The target is a bacterial DUF4411 family protein.

Target sequence: MDFRTPPASAIFPSLREVSAWASGQSYEPAAVSAFLQVADYYLVAQARARGDAVVTHEVPSQSARRIKIPDACIGLGIKCMTPYEMLRRERARFVLAAG

Starting nanobody, numbered sequentially along its chain: EVQLVESGGGLVQAGDSLRLSCTASGRTSGIKLMAWFRQAPGKEREFVSVIIPAYGPADYADSVRGRFSISADSAKNTVYLQMNSLKPEDTAVYYCAVGNSLLLWDPRSPSEYAHWGQGTQVTVSS

Modelled complex:
């Protein structure tokens, strides 16, 4: 049994919270819409629901036209690190982001 | 338009197993959620199980947790419901439903789902 994957009902509050965060920022509507359509959105929501850190190669965006994984993590208080940082720090469980 | 076809219903005895299938066809690219609901005579339609096919997380009504298992084959746009240790109380018409968004108020509510199948009868005799 894998306790690390939350049930679908536990994810939905997190999905709503991440969506509300994205919509409440100063991103262009197209950027919000694009973000909500991709796996990155689900990954951030899952990490939030589980209390996990997110591992990604991405760097924060300087643009209102794109929401990247580190942007969402920073805005939502989710710990976010590179694969290099993860290997240096600890064996704690992380969710690996595509990116 | 999305069309949903359920199959696998039937008459079984208490303690038996049964596997339901539901295949979506038509404009399936927007499907984000697949779920099973059921309706017994004289009762309201109730939630049974849901899955997010692209990622795998699933959930269950308390009355079926541990006995029923939902799974999906995203390549075939098909959701399955494996029903083990069936009880007379499981007798109902089972409906497949799909949702086009992960932004739901309540994934257990029938009102959250855009498209429904015609249902398949499951009857569990004692």
């Amino acid at each position: 049994m894998d306790f690390r994957t939350p049930p679908a009902s536990a994810i939905f509050p997190s999905l709503r919270e991440v969506s509300a965060w994205a919509s409440g920022q100063s991103y262009e509507p197209a950027a919000v819409s694009a973000f909500l359509q991709v796996a990155d959105y689900y990954l951030v929501a899952q990490a939030r629901a589980r209390g996990d850190a997110v591992v990604t190669h991405e760097v924060p965006s300087q643009s209102a036209r794109r929401i990247k994984i580190p942007d969402a993590c920073i805005g939502l208080g989710i710990k976010c690190m590179t694969p290099y940082e993860m290997l240096r720090r600890e064996r704690a469980r992380f969710v690996l982001a595509a990116g | 338009e999305v069309q949903l076809v359920e199959s696998g219903g039937g008459l079984v005895q208490a303690g038996d197993s049964l596997r339901l299938s539901c295949t979506a066809s038509g404009r399936t690219s927007g499907i984000k959620l697949m779920a099973w609901f059921r309706q017994a005579p004289g009762k309201e339609r109730e939630f049974v199980s849901v899955i997010i096919p692209a990622y795998g997380p699933a959930d269950y009504a308390d009355s079926v947790r541990g006995r029923f298992s939902i799974s999906a084959d995203s390549a075939k746009n098909t959701v399955y419901l494996q029903m083990n240790s069936l009880k007379p109380e499981d007798t109902a018409v089972y409906y497949c439903a799909v949702g086009n968004s992960l932004l739901l108020w309540d994934p257990r509510s029938p009102s959250e789902y855009a498209h429904w199948g015609q249902g398949t009868q499951v009857t569990v005799s004692s």

All structures and binding effects here are model predictions, and experiments might show otherwise.

What do the binder changes D59→K in CDR2 and L104→V in CDR3 do to the predicted strength of the complex? They weaken it, so the starting design remains the reference. Neither design docks reliably, which leaves no contacts to apportion the blame.

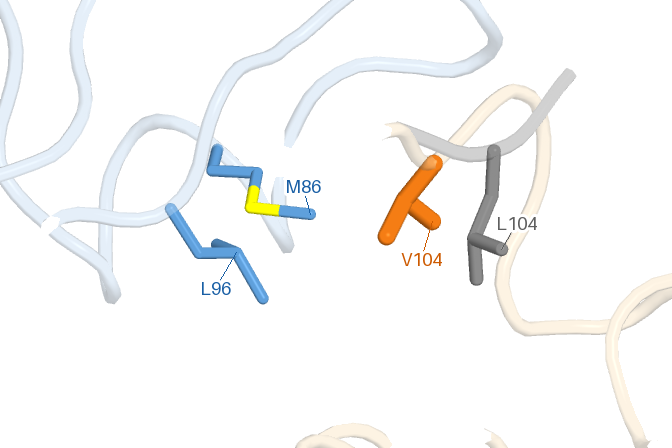
L104→V near target M86 and L96, with the old binder overlaid on the new pose; close-ups show old side chains gray, new ones orange and target residues blue. Dashes in these pictures mark polar contacts in a single prediction; the text goes by what most predictions agree on, which may be fewer bonds.

Is the Y55→N variant, altered in CDR2, predicted to be a poorer binder than the reference? Yes, a poorer one. A small amide replaces an aromatic ring, but with both placements uncertain, the cause is unclear.

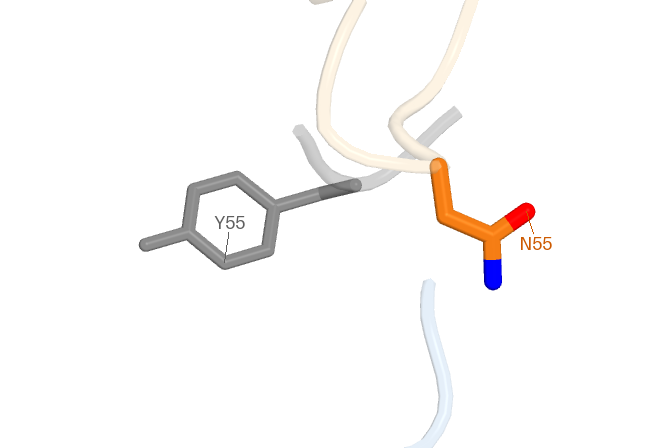
Y55→N, with the old binder overlaid on the new pose and no target residue close enough to draw.

Gain, loss or no change in predicted binding from I52→L in CDR2? No change, and I52 stays. The variant does settle into a pose, with leucine against target F12 and Y42, but those hydrophobic contacts bring no clear advantage.

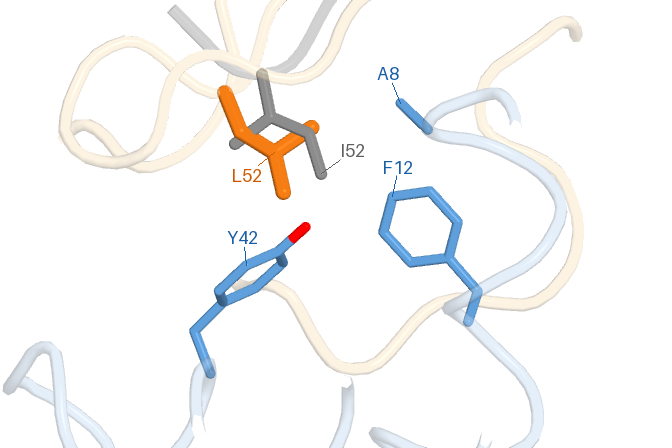
I52→L with target A8, F12 and Y42.

Can you tell whether R108→Y in CDR3 improves the modelled affinity? It does not; affinity is steady and R108 stays. Trading a positive charge for a ring leaves the binder's placement unresolved.

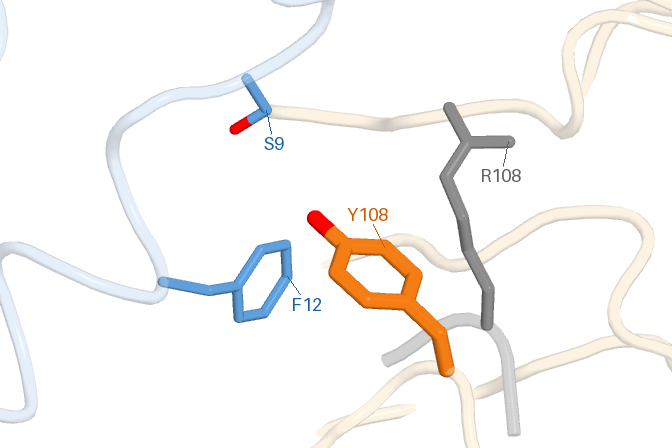
R108→Y with target S9 and F12.

Is the predicted effect of A58→L in CDR2 with R108→E in CDR3 positive, negative or null? Negative, and both are dropped. Without a dependable pose, the added bulk and the reversed charge cannot be judged separately.

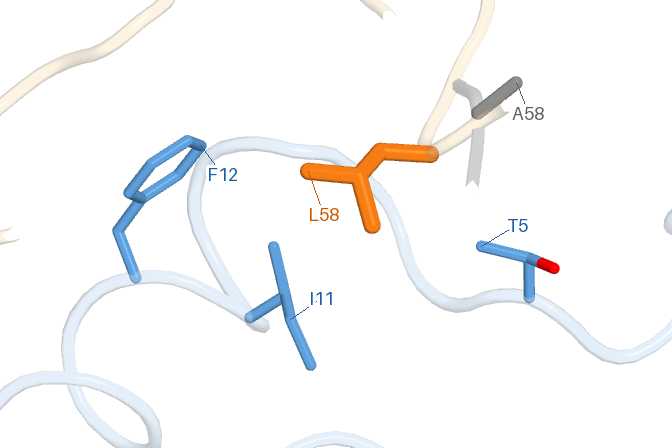
A58→L near target T5, I11 and F12, with the old binder overlaid on the new pose.

Does L104→I in CDR3 strengthen the binder's predicted hold on the target? Yes, and this variant becomes the reference. A defined pose emerges, in which I104 rests against target F12 and its backbone hydrogen-bonds to target R16. Isoleucine branches closer to the backbone than leucine does, which may steady the loop against this helix.

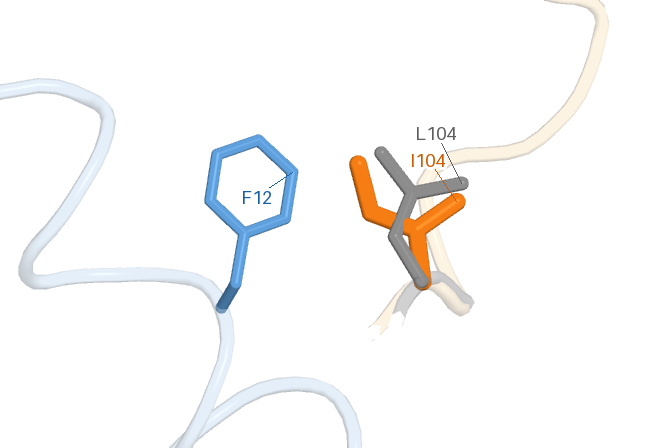
L104→I with target F12.

What does I104→V do to the computed strength of the complex? Nothing notable, so I104 stays. Valine, branched in the same way, keeps both the F12 contact and the backbone bond to R16. Binder I52 and P107 lose their contacts with target A8 and S9 at little apparent cost.

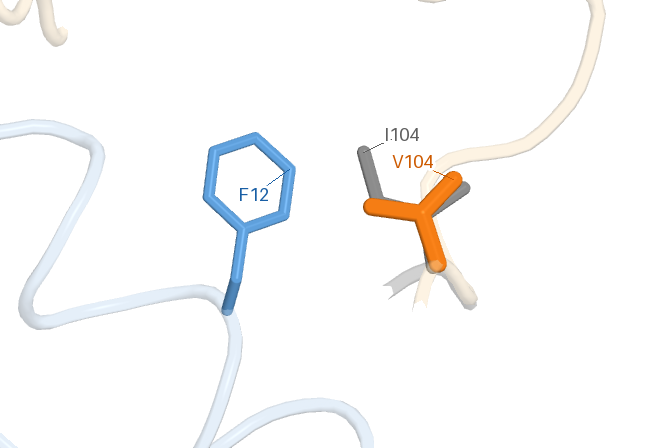
I104→V with target F12.

Is the L103→E variant, altered in CDR3, expected to bind more poorly than the reference? Yes, far more poorly. L103 lies against target R16 and S19, whereas with glutamate the binder has no reliable placement. A salt bridge to R16 might seem available, but the cost of partly burying a charge may outweigh it.

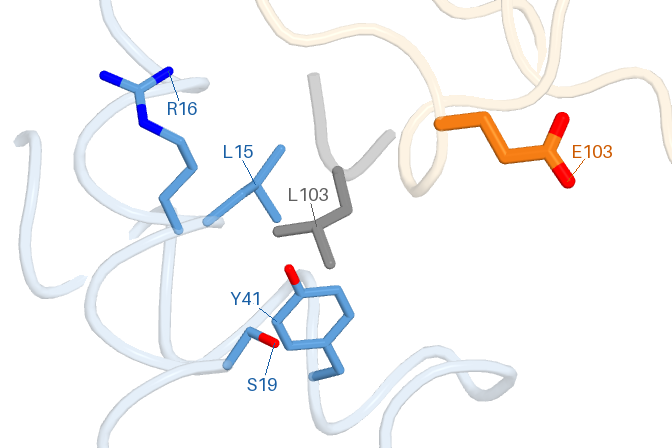
L103→E overlaid on the earlier pose, with target L15, R16, S19 and Y41.

Gain, loss or no change in modelled affinity from Y55→A in CDR2? A large loss. The tyrosine covers target A39 and Y42, and without it the pose becomes uncertain. A methyl group probably cannot replace the broad surface of the ring.

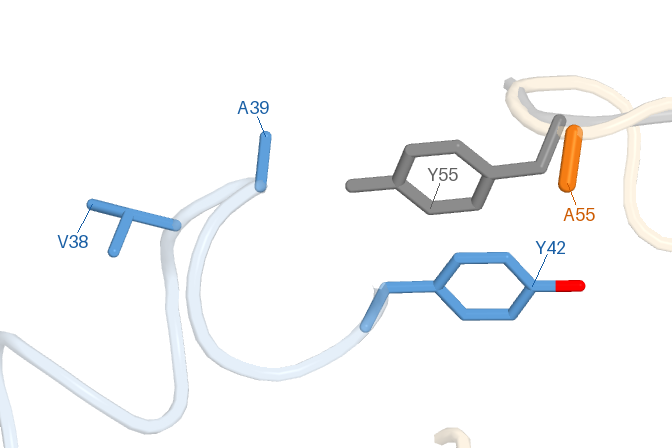
Y55→A overlaid on the earlier pose, with target V38, A39 and Y42.

Would you say that L102→V and L103→Y, both in CDR3, improve the predicted affinity? No, it drops sharply. In the reference, L102 meets target L15, and L103 meets R16 and S19; the variant no longer docks convincingly. Valine may be too short or tyrosine too bulky, but the pair cannot be disentangled.

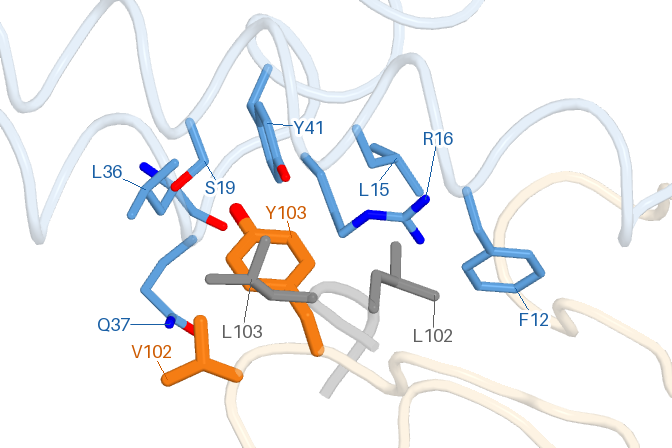
L102→V and L103→Y overlaid on the earlier pose, with target F12, L15, R16, S19, L36, Q37 and Y41.

Is the effect of L103→Q on computed affinity positive, negative or null? Null, and leucine stays. Glutamine keeps the contact with target S19 and exchanges R16 for Y41. Since it resembles glutamate in size, charge looks the likelier reason for the earlier loss here.

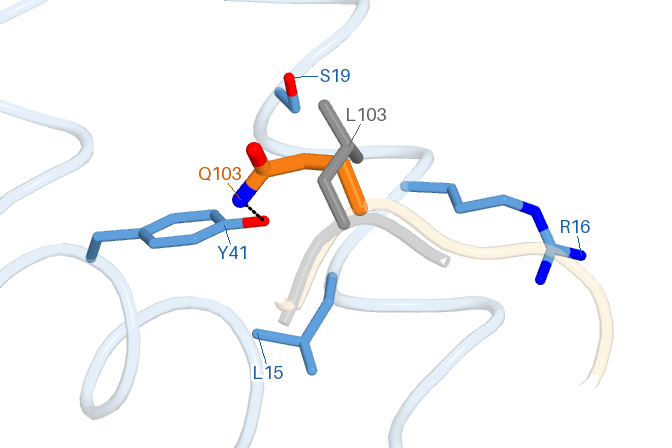
L103→Q with target L15, R16, S19 and Y41.

Does L103→A strengthen the binder's modelled grip? Yes, and it is carried into a new reference. Alanine sits against target L36 and Y41 instead of R16 and S19, suggesting that a small side chain lets the loop settle differently. The gain comes even though binder I52 loses target A8, and binder D59 loses its P7 contact and its hydrogen bond to S9.

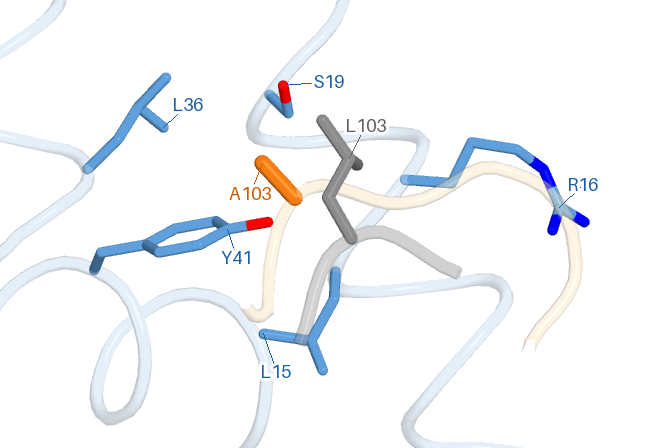
L103→A with target L15, R16, S19, L36 and Y41.

What does D59→V in CDR2 do to the predicted strength of the complex? Very little, so D59 stays. Aspartate touches target A8, while valine touches F12. Another hydrophobic neighbour for that ring is evidently no guarantee of improvement.

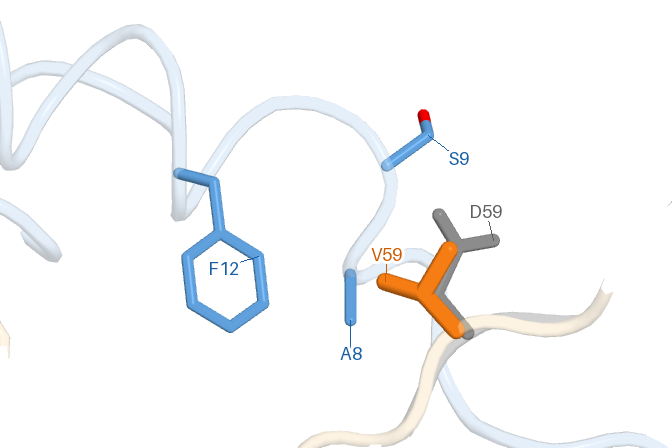
D59→V with target A8, S9 and F12.

Is the variant with Y55→S in CDR2 and I104→F in CDR3 predicted to be a poorer binder than the reference? Yes, much poorer. Y55 contacts target Y42 and I104 contacts F12, but changing both leaves no trustworthy pose. The earlier alanine result suggests that losing the ring at 55 could suffice, so the effect of F104 remains unknown.

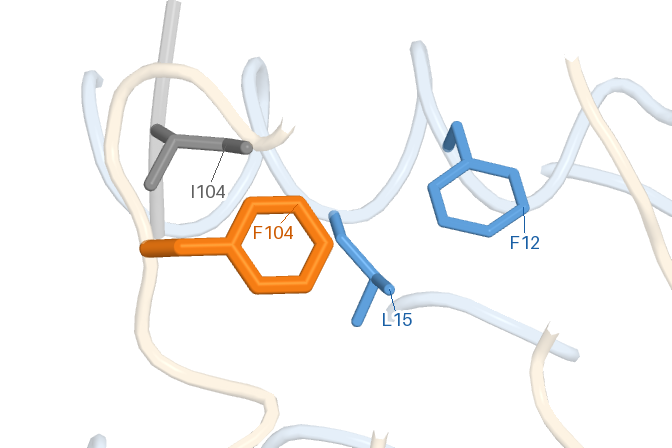
I104→F with target F12 and L15.

Gain, loss or no change in expected binding from A58→I in CDR2? A large loss. Alanine only grazes target A8, yet isoleucine leaves the docking uncertain. The position probably lies too close to the target to accept a bulky side chain.

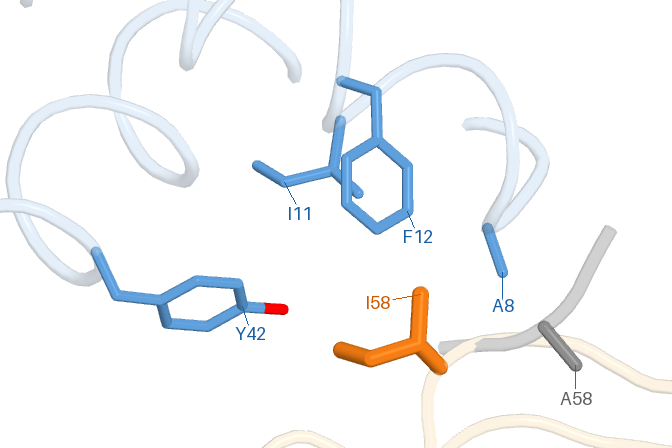
A58→I with target A8, I11, F12 and Y42.

Can you say whether Y55→F improves the modelled affinity? No, it falls. Phenylalanine keeps the contact with target Y42 and adds A39, so the contacts do not explain the decline. The tyrosine hydroxyl seems to matter, although no hydrogen bond is seen for it.

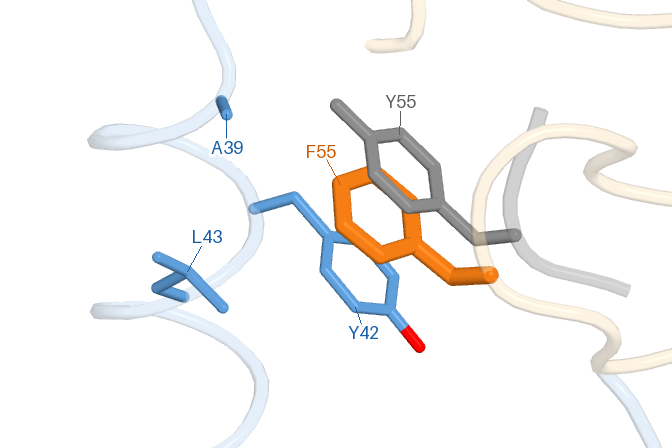
Y55→F with target A39, Y42 and L43.

Is the predicted effect of W105→E with P107→Y, both in CDR3, positive, negative or null? Strongly positive, and the reference now takes both. Position 105 gives up tryptophan's packing against target R16 but keeps its backbone hydrogen bond to it. Where proline touches only target F12, Y107 spans A8 and F12. Binder P57 also gains target I11, and L102 gains F12. Broader hydrophobic coverage may help, as may an acid near R16, though no salt bridge appears and this variant alone cannot divide the credit.

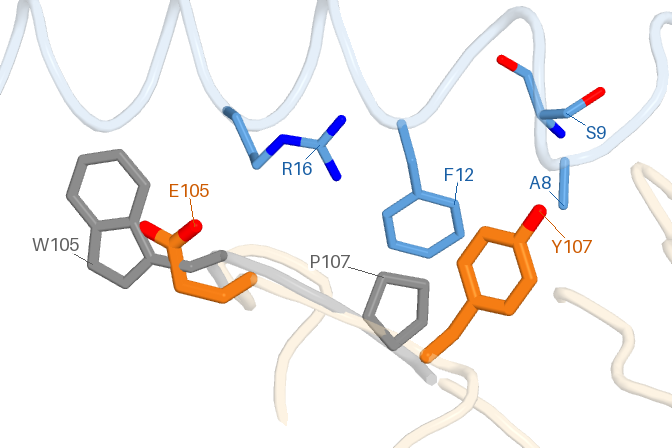
W105→E and P107→Y with target A8, S9, F12 and R16.

Do V50→A in CDR2 and Y107→V in CDR3 strengthen the predicted hold on the target? No, it gets weaker, and neither is kept. Position 50 loses its faint contact with target A8, and V107 reaches F12 but not A8. Binder K32 and A58 lose hydrogen bonds to the backbones of target Q37 and A8, and L102 leaves F12. A new D59 contact with F12 and a bond from the L102 backbone to target Y41 apparently fail to compensate.

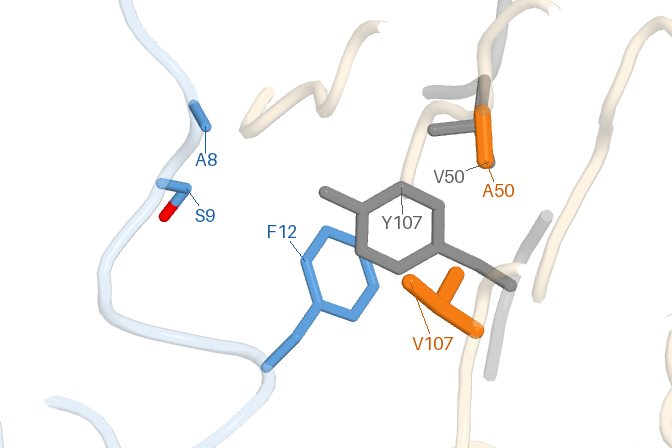
V50→A and Y107→V with target A8, S9 and F12.

What does Y107→P on its own do to the computed strength of the complex? It weakens it, so tyrosine stays. Proline retains target F12 but loses A8, the backbone bond between binder A58 and A8 disappears, and L102 and I104 both leave F12. V50 picks up F12 and the L102 backbone bonds to Y41, seemingly without making up the difference. With E105 unchanged, this isolates a contribution from Y107, whose ring may hold the surrounding contacts in place.

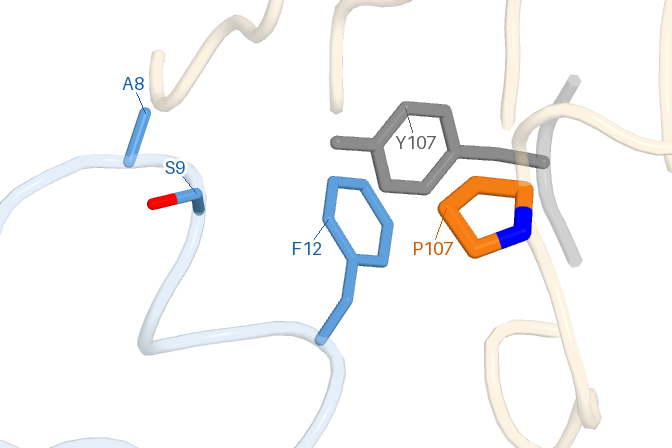
Y107→P with target A8, S9 and F12.

The best design overall carries L103→A, L104→I, W105→E and P107→Y. It is predicted to bind far better than the starting nanobody, with a confidently modelled interface.

Final sequence: EVQLVESGGGLVQAGDSLRLSCTASGRTSGIKLMAWFRQAPGKEREFVSVIIPAYGPADYADSVRGRFSISADSAKNTVYLQMNSLKPEDTAVYYCAVGNSLAIEDYRSPSEYAHWGQGTQVTVSS

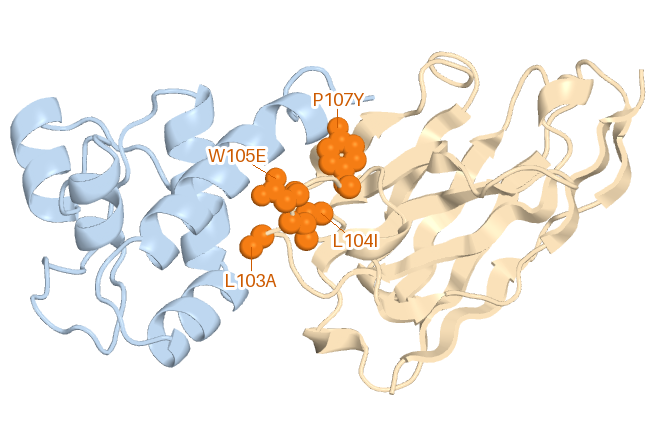
The whole final complex, with the target pale blue, the binder pale orange and the side chains that differ from the start as orange spheres.

The predictions favor a binder that surrounds target F12 with hydrophobic side chains, here L33, I52, L102, I104 and Y107. In CDR3 they favor isoleucine or valine at 104, a small alanine at 103 against target L36 and Y41, and tyrosine at 107 spanning A8 and F12. L102 also reaches target L15. Position 105 bonds to target R16 through its backbone, and glutamate fits there, although its separate benefit is not established.

In CDR2, the predictions favor tyrosine at 55 against target Y42 and alanine at 58, whose backbone bonds to that of target A8. Between them, P57 covers target T5, P6, A8 and I11, while K32 in CDR1 adds a hydrogen bond to the target's Q37 backbone. The changes to avoid are a negative charge at 103, bulk at 58, proline in place of Y107, and the loss of either the ring or the hydroxyl of Y55.